Q: The target is an HNH domain-containing protein from Lachnospiraceae: MYRVHGDKIIRRRTEYIRQNDIQKYTKILKEDFENMCGYCGKDFNIIKCPYQKDHLIPEYIAKRAGRLDLLTDYNNLVYSCRVCNRNKWHNWPFDNVNQTHNDHVGFVDPAAEEYDKHLERDDSGRIVPKTSVGEYIVNDINIFYLLSKYSLVK

The starting minibinder is: GKVTMEEIKAVQARIFEVLDQYEANPGDEELREELLELLKEIVKLKKQRYGPPYKMVIPEPDEPQPGFQNLADIFTKEELEEIQN

Structure prediction before any mutation:
Amino acid sequence: MYRVHGDKIIRRRTEYIRQNDIQKYTKILKEDFENMCGYCGKDFNIIKCPYQKDHLIPEYIAKRAGRLDLLTDYNNLVYSCRVCNRNKWHNWPFDNVNQTHNDHVGFVDPAAEEYDKHLERDDSGRIVPKTSVGEYIVNDINIFYLLSKYSLVK
Amino acid sequence: GKVTMEEIKAVQARIFEVLDQYEANPGDEELREELLELLKEIVKLKKQRYGPPYKMVIPEPDEPQPGFQNLADIFTKEELEEIQN
Repeated sequence: MYRVHGDKIIRRRTEYIRQNDIQKYTKILKEDFENMCGYCGKDFNIIKCPYQKDHLIPEYIAKRAGRLDLLTDYNNLVYSCRVCNRNKWHNWPFDNVNQTHNDHVGFVDPAAEEYDKHLERDDSGRIVPKTSVGEYIVNDINIFYLLSKYSLVK
Repeated sequence: GKVTMEEIKAVQARIFEVLDQYEANPGDEELREELLELLKEIVKLKKQRYGPPYKMVIPEPDEPQPGFQNLADIFTKEELEEIQN
């Protein structure tokens, strides 16, 4: 058993210049996420695929709640692969911004220490859940089964 | 038995395949009907696994998100309510 991100620590820096255009966060987000998909640990230095800046709390949920600050909030951005971002899709189960998850459903911030409490890799490198919300994440984000082999290399 | 993670992932994978086909052929009624039935199935499976309060939170037509296929662009509000039952 080992961590989804292997031996890498994904954490957002606490000191940065607040931006009104999320494209200006690309460099620091890439660095803070070790150029990996936060959700599945896909390493963009090794595997060529599109990366995206995902809003952890989706844009439409934030707008519905009148929380336009979340659209440009660095702490609401996840460096992600296109597959995980697409599979997140309509699977946000809350119609408010008060929580990202409960004991059963939702999404956990991959840049938070808590992520390791919900998900891990088995000895074959497959991402497996540790909790009920971990099961929800695995089913609703395409947590990269094939790239588990590449994560084992590390 | 409890609904498995593999069953849910299989239906979700088929949903995305049908969505890709529908984008390539917008207005195809057979694809649209298949997609609607798959959406009913995924909501049913998720309610069985995660509990009856589960629902999909679908954006309104005026709440677009880049790179995000909005079901409200494909289905009526009535159809989207049907998938939640």

A: All structures and binding effects here are computed predictions, not experimental measurements.

Q: The first step is E60Q/E63R/L71M. The binder's Glu60 grazes target Arg64, Glu63 pairs with that arginine, and Leu71 rests on target Trp89 and His90. Does this push predicted affinity up or down?

A: Down, sharply, with no reliable pose. Arg63 may repel target Arg64, though any of the substitutions could be responsible.

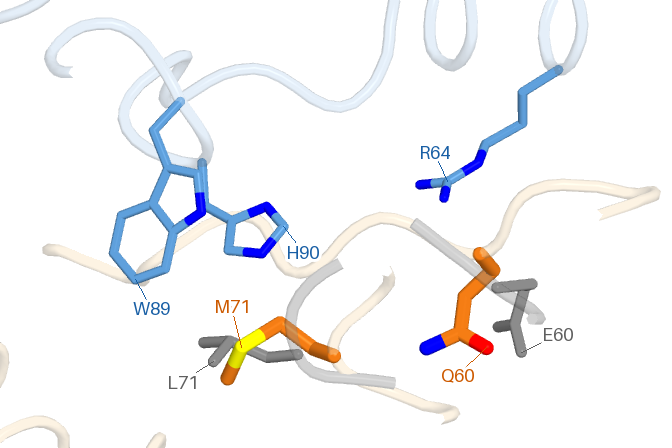
L71M and E60Q overlaid on the earlier pose near target Arg64, Trp89 and His90, with old side chains gray, new ones orange and target residues blue. Only one of the repeated predictions is pictured each time, with dashes for its possible hydrogen bonds; only those that persist from model to model count as bonds in the text.

Q: The binder's Phe68 lies against target Trp89 and His90. Is predicted binding diminished by F68Q?

A: No, it is enhanced, and this becomes the reference. Gln68 still touches Trp89 and hydrogen-bonds to the backbone of target Asn85, while binder Pro66 also bonds to Asn85. An amide probably suits this partly polar spot better than a ring.

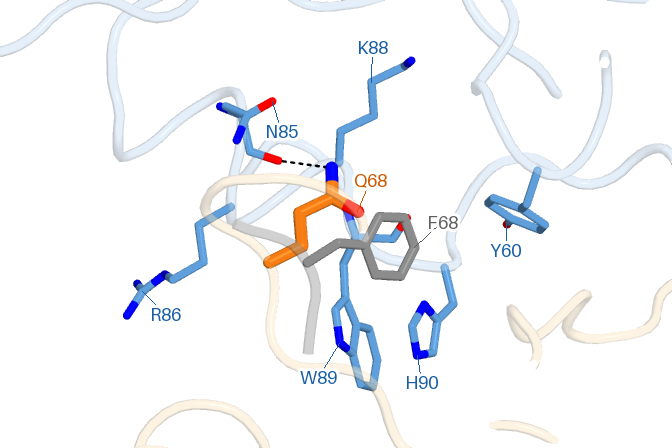
F68Q beside target Asn85, Trp89 and His90.

Q: In the binder, Lys44 has no lasting contact, Lys46 bonds to target Asn91 and Asp140, and Gln65 touches target Tyr60. Does K44Q/K46F/Q65L retain, exceed or fall short of the reference's predicted binding?

A: It falls far short, without a dependable pose. Phenylalanine cannot make lysine's hydrogen bond or salt bridge, which may contribute.

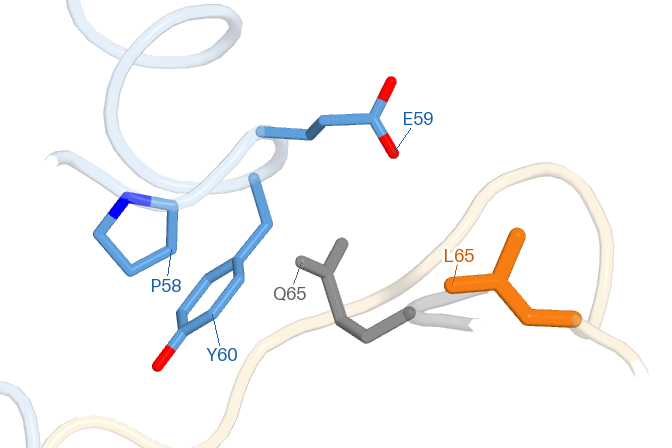
Q65L overlaid on the earlier pose near target Glu59 and Tyr60.

Q: The binder's Phe16 sits against target Asn87 and Trp89. Is F16L worth synthesizing for tighter binding?

A: No, it is predicted to bind much worse, and its placement is uncertain. In this design, leucine may fill the space less well.

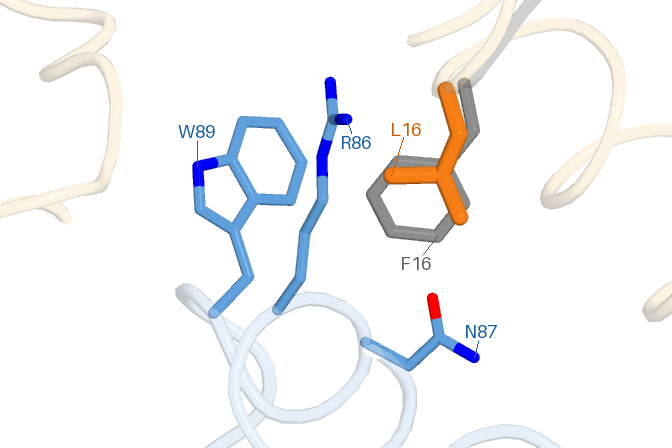
F16L near target Arg86, Asn87 and Trp89.

Q: The binder's Val57 contacts target Tyr60 and Ile61, Ile58 contacts target Arg64 and His90, and Gln65 touches Tyr60. Which way does V57I/I58R/Q65L move predicted affinity?

A: Far down, with no trustworthy complex. Arg58 might bring positive charge too near target Arg64, but its effect is not isolated.

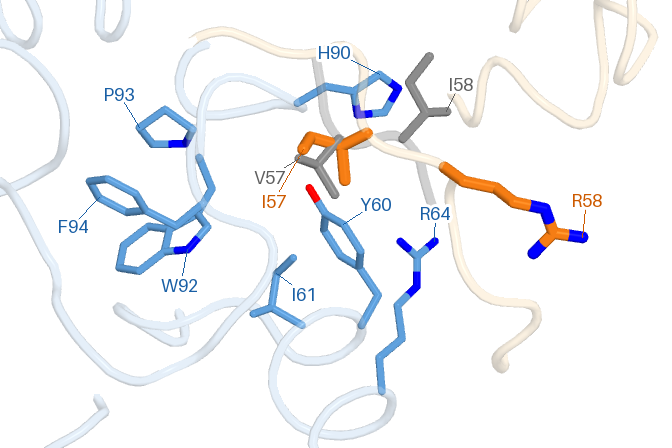
V57I and I58R overlaid on the earlier pose near target Tyr60, Arg64 and His90.

Q: Does E60G, at the binder glutamate that grazes target Arg64, diminish predicted binding?

A: No, it looks about the same, and the reference stays. Gly60 also just brushes Arg64, suggesting the glutamate contributes little here.

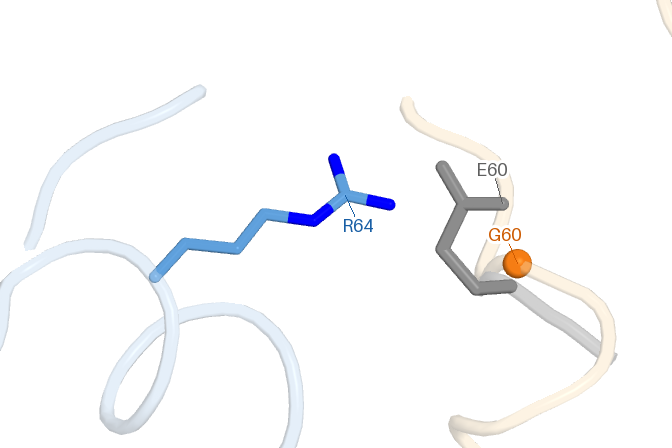
E60G beside target Arg64.

Q: Next is F16V/K46Y/I58A/P66T. These binder positions touch target Asn87 and Trp89, Asn91 and Asp140, Arg64 and His90, and Asn85, respectively. How does predicted binding compare with the reference?

A: It falls well short, and no convincing pose emerges. Smaller hydrophobic side chains and a lost positive charge are both plausible causes.

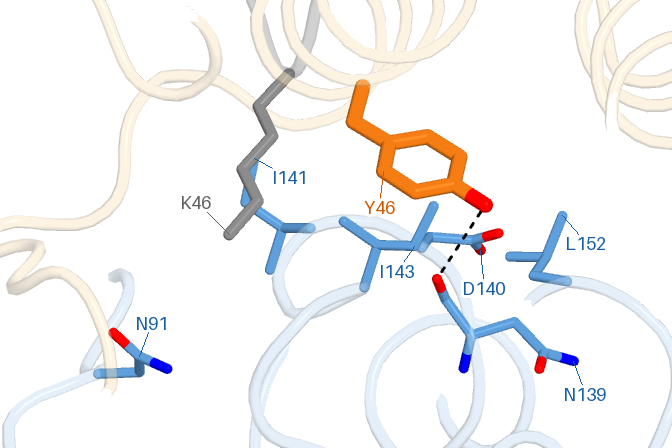
K46Y near target Asn91 and Asp140.

Q: The binder's Lys55 pairs with target Asp95, Gln65 touches target Tyr60, and Gln68 contacts target Asn85 and Trp89. Is K55I/Q65V/Q68D worth making?

A: No, predicted binding is much weaker, with no settled pose. Isoleucine cannot form the salt bridge, and aspartate cannot donate glutamine's hydrogen bond; either could matter.

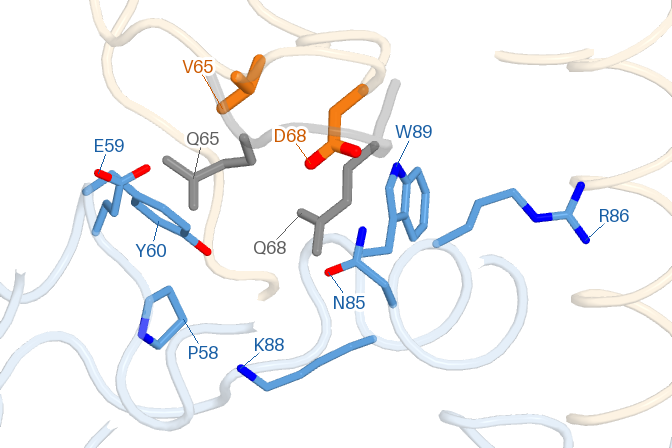
Q68D and Q65V overlaid on the earlier pose near target Tyr60, Asn85 and Trp89.

Q: The binder's Lys9 touches target Asn139, Ala13 and Glu33 lack steady contacts, and Lys46 bonds to target Asn91 and Asp140. Does K9M/A13E/E33K/K46R raise or lower predicted affinity?

A: It raises it, and all four substitutions enter the reference. Met9 still touches Asn139, Glu13 reaches target Tyr145, and Lys33 stays clear. Arg46 keeps both bonds and also packs against Asp140, perhaps through its broad guanidinium group. Neighboring contacts shift too, so the credit cannot be assigned.

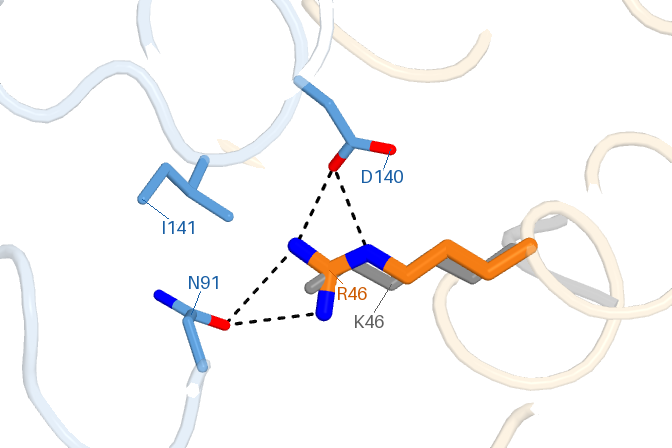
K46R beside target Asn91, Asp140 and Ile141.

Q: The binder's Asp20 pairs with target Arg86, Tyr54 touches target Pro93, and Val57 and Ile58 lie along target Tyr60 and His90. Is predicted binding diminished by D20E/Y54N/V57I/I58G?

A: Yes, greatly, and the pose is unresolved. Asparagine and glycine remove packing surface, and glycine may loosen the loop, though neither is tested alone.

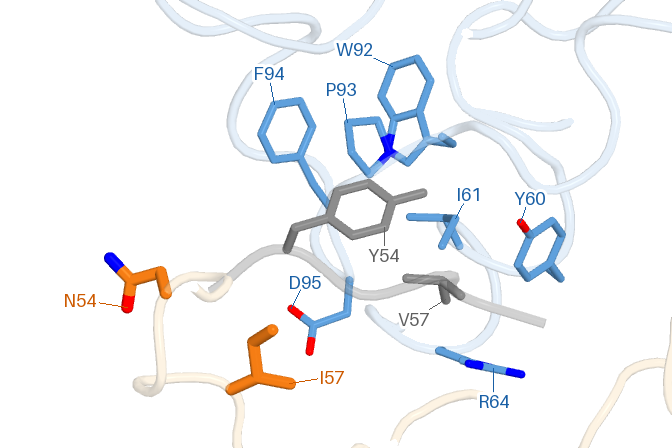
V57I and Y54N overlaid on the earlier pose near target Tyr60, Ile61 and Pro93.

Q: The binder's Gln69 hydrogen-bonds through its backbone to target Trp89 and His90. Does Q69V match, exceed or trail the reference in predicted binding?

A: It exceeds it and becomes the reference. Val69 keeps both bonds, and binder Leu19 gains contact with target Arg86. Branched valine may steady the backbone, but the contacts do not clearly explain the gain.

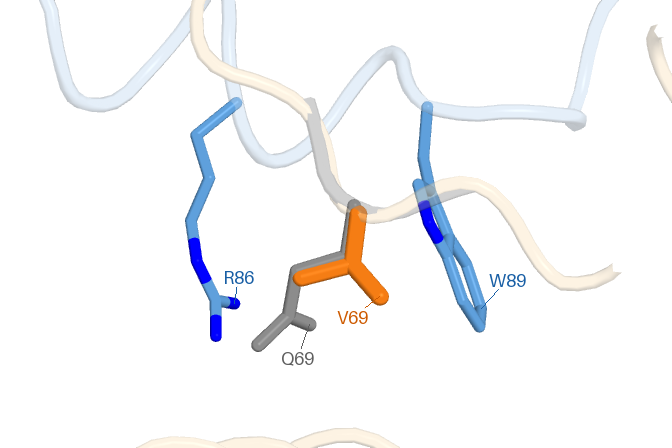
Q69V near target Arg86 and Trp89.

Q: The binder's Pro66 now only skims target Glu59 and Asn85. Is P66D worth synthesizing?

A: No, it is expected to bind much worse. Asp66 hydrogen-bonds to target His55 and Asn85 but sits close to target Asp54 and Glu59, where repulsion probably outweighs those bonds. Binder Phe16 also loses contact with target Asn142 and Tyr145.

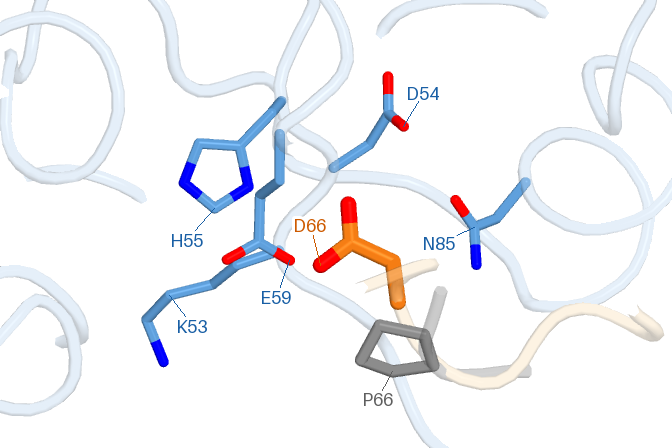
P66D among target Asp54, His55, Glu59 and Asn85.

Q: The binder's Tyr50 nestles against target Val105 and Tyr136 and hydrogen-bonds to target Asp140. Does Y50N send predicted affinity up or down?

A: Steeply down, leaving no credible pose. Asparagine is probably too short and polar to replace the ring and its hydroxyl.

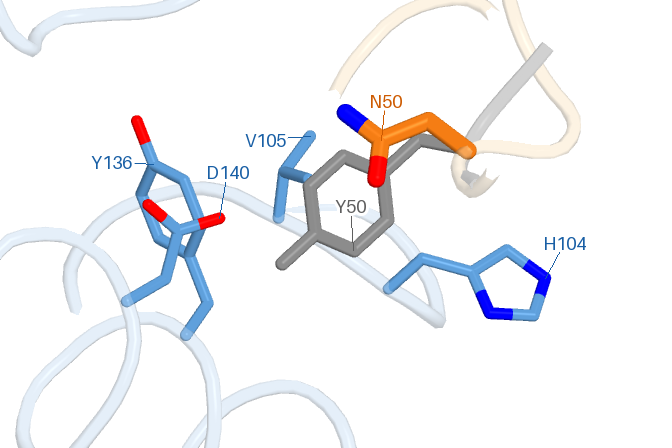
Y50N overlaid on the earlier pose near target Val105, Tyr136 and Asp140.

Q: The binder's Glu17 brushes target Tyr145, Arg46 bonds to target Asn91 and Asp140, Pro59 rests on target Tyr60 and His90, and Pro66 skims target Glu59 and Asn85. Does E17S/R46H/P59L/P66Y diminish predicted binding?

A: Yes, severely, with no reliable placement. Shorter, mostly neutral histidine may lose the salt bridge, and replacing prolines may relax the loop.

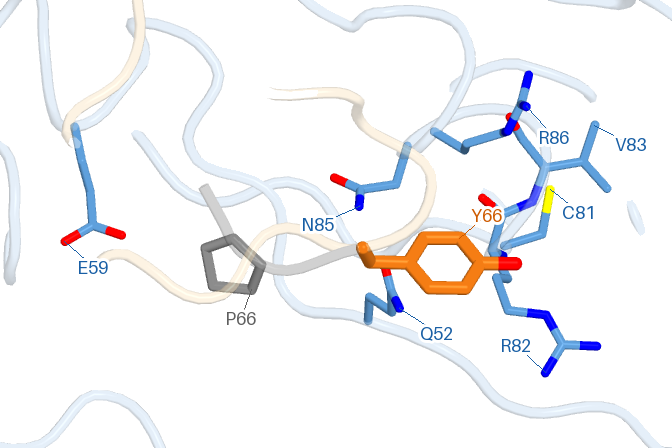
P66Y overlaid on the earlier pose near target Glu59 and Asn85.

Q: The binder's Phe16 touches target Asn87, Asn142 and Tyr145, Gln48 has no steady partner, and Pro66 skims target Glu59 and Asn85. Where does F16L/Q48E/P66D stand against the reference in predicted binding?

A: Far short of it. Leu16 loses Tyr145, Glu48 makes no lasting contact, and Asp66 again approaches Glu59. Repulsion and reduced packing could both contribute.

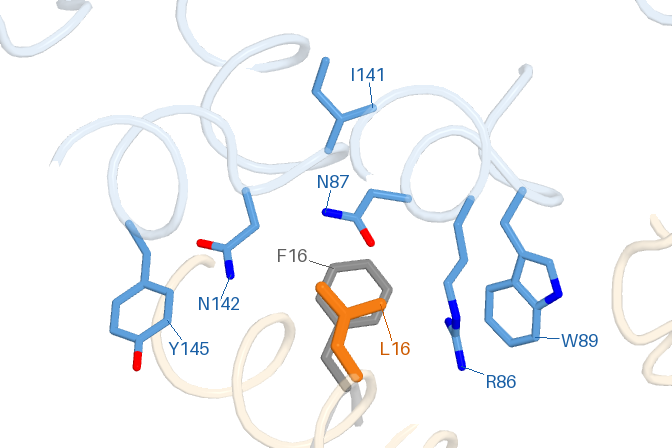
F16L near target Asn87, Asn142 and Tyr145.

Q: The binder's Asp20 forms a salt bridge with target Arg86. Is D20E alone worth making?

A: Probably not; predicted binding is about unchanged, so the reference stays. Glu20 only brushes Arg86, suggesting this salt bridge is dispensable.

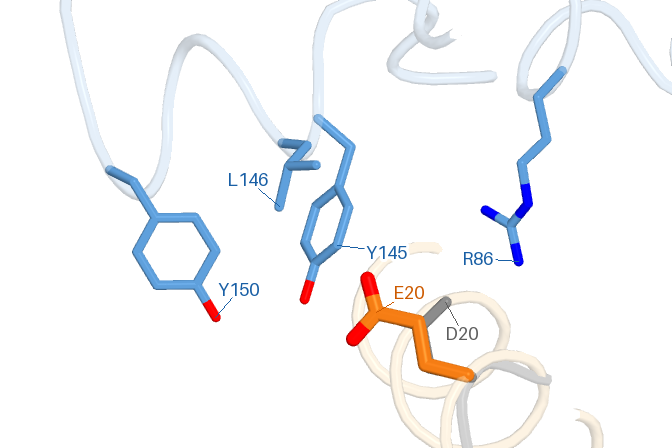
D20E near target Arg86, Tyr145 and Leu146.

Q: The binder's Ala10 has no steady contact, while Phe16 and Pro66 still meet target Asn87, Asn142 and Tyr145, and Glu59 and Asn85, respectively. Does A10P/F16L/P66D push predicted affinity up or down?

A: Up, making this the reference, although F16L and P66D each fared badly before. Leu16 touches Asn142 and Tyr145, Asp66 bonds to Asn85 through its backbone without crowding Glu59, and binder Gln12 bonds to the backbone of target Ile141. Pro10 has no steady contact but may reshape the first helix. The weaker F16L/Q48E/P66D differs at both 10 and 48, so proline's role is uncertain.

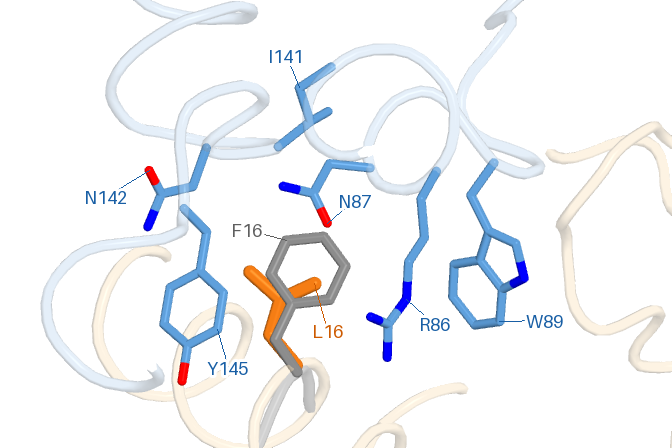
F16L near target Ile141, Asn142 and Tyr145.

Q: The binder's Glu17 brushes target Tyr145, Glu23 pairs with target Arg86, and Pro59 rests on target Tyr60 and His90. Is predicted binding diminished by E17K/E23L/P59V?

A: Yes, heavily, and no firm pose is found. Removing acids near Arg86 may hurt, as may losing proline's rigidity.

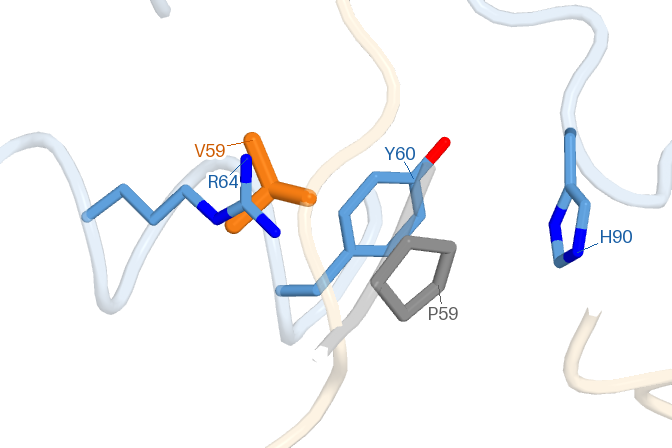
P59V overlaid on the earlier pose near target Tyr60, Arg64 and His90.

Q: The binder's Leu19 touches target Trp89, Tyr54 touches target Pro93, Glu63 pairs with target Arg64, and Asp66 bonds to target Asn85. Does L19Y/Y54I/E63R/D66N retain, exceed or fall short of the reference's predicted binding?

A: It falls far short, with no dependable complex. Charge reversal beside Arg64 is again a suspect, though never isolated.

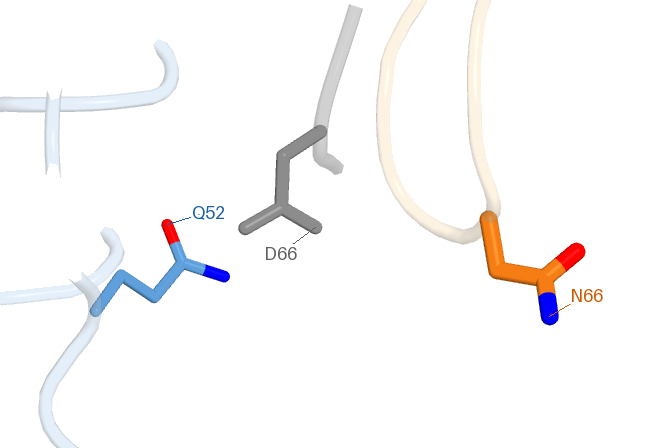
D66N overlaid on the earlier pose near target Gln52.

Q: Which design is best overall?

A: The one carrying K9M/A10P/A13E/F16L/E33K/K46R/P66D/F68Q/Q69V, predicted to bind far better than the start, with a confidently modelled interface: GKVTMEEIMPVQERILEVLDQYEANPGDEELRKELLELLKEIVKLRKQRYGPPYKMVIPEPDEPQDGQVNLADIFTKEELEEIQN

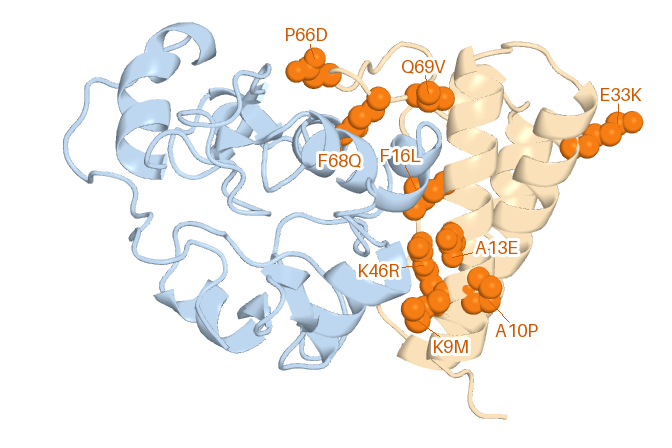
The final complex, with the target pale blue, the binder pale orange and side chains that differ from the start as orange spheres.

Q: What does this target want from a binder?

A: The predictions favor hydrophobic cover for target Trp89, His90 and Tyr60, supplied by binder Leu19, Ile58, Pro59 and Leu71, together with loop backbone hydrogen bonds. Single substitutions support glutamine at binder position 68, facing target Asn85, valine at 69, and tyrosine at 50, against target Val105, Tyr136 and Asp140.

They also favor complementary charges, though this evidence comes from combined changes: binder Arg46 against target Asp140, Lys55 against target Asp95, and Glu63 and Glu23 against target Arg64 and Arg86. Binder positions 20 and 60 tolerate the changes tried.

The predictions discourage shrinking binder Tyr50, removing the positive charge at 46, stripping the loop's packing residues, and placing an acid close to target Asp54 and Glu59. Binder Leu16 and Asp66 are favored only together with Pro10, so they should not be assumed to transfer separately.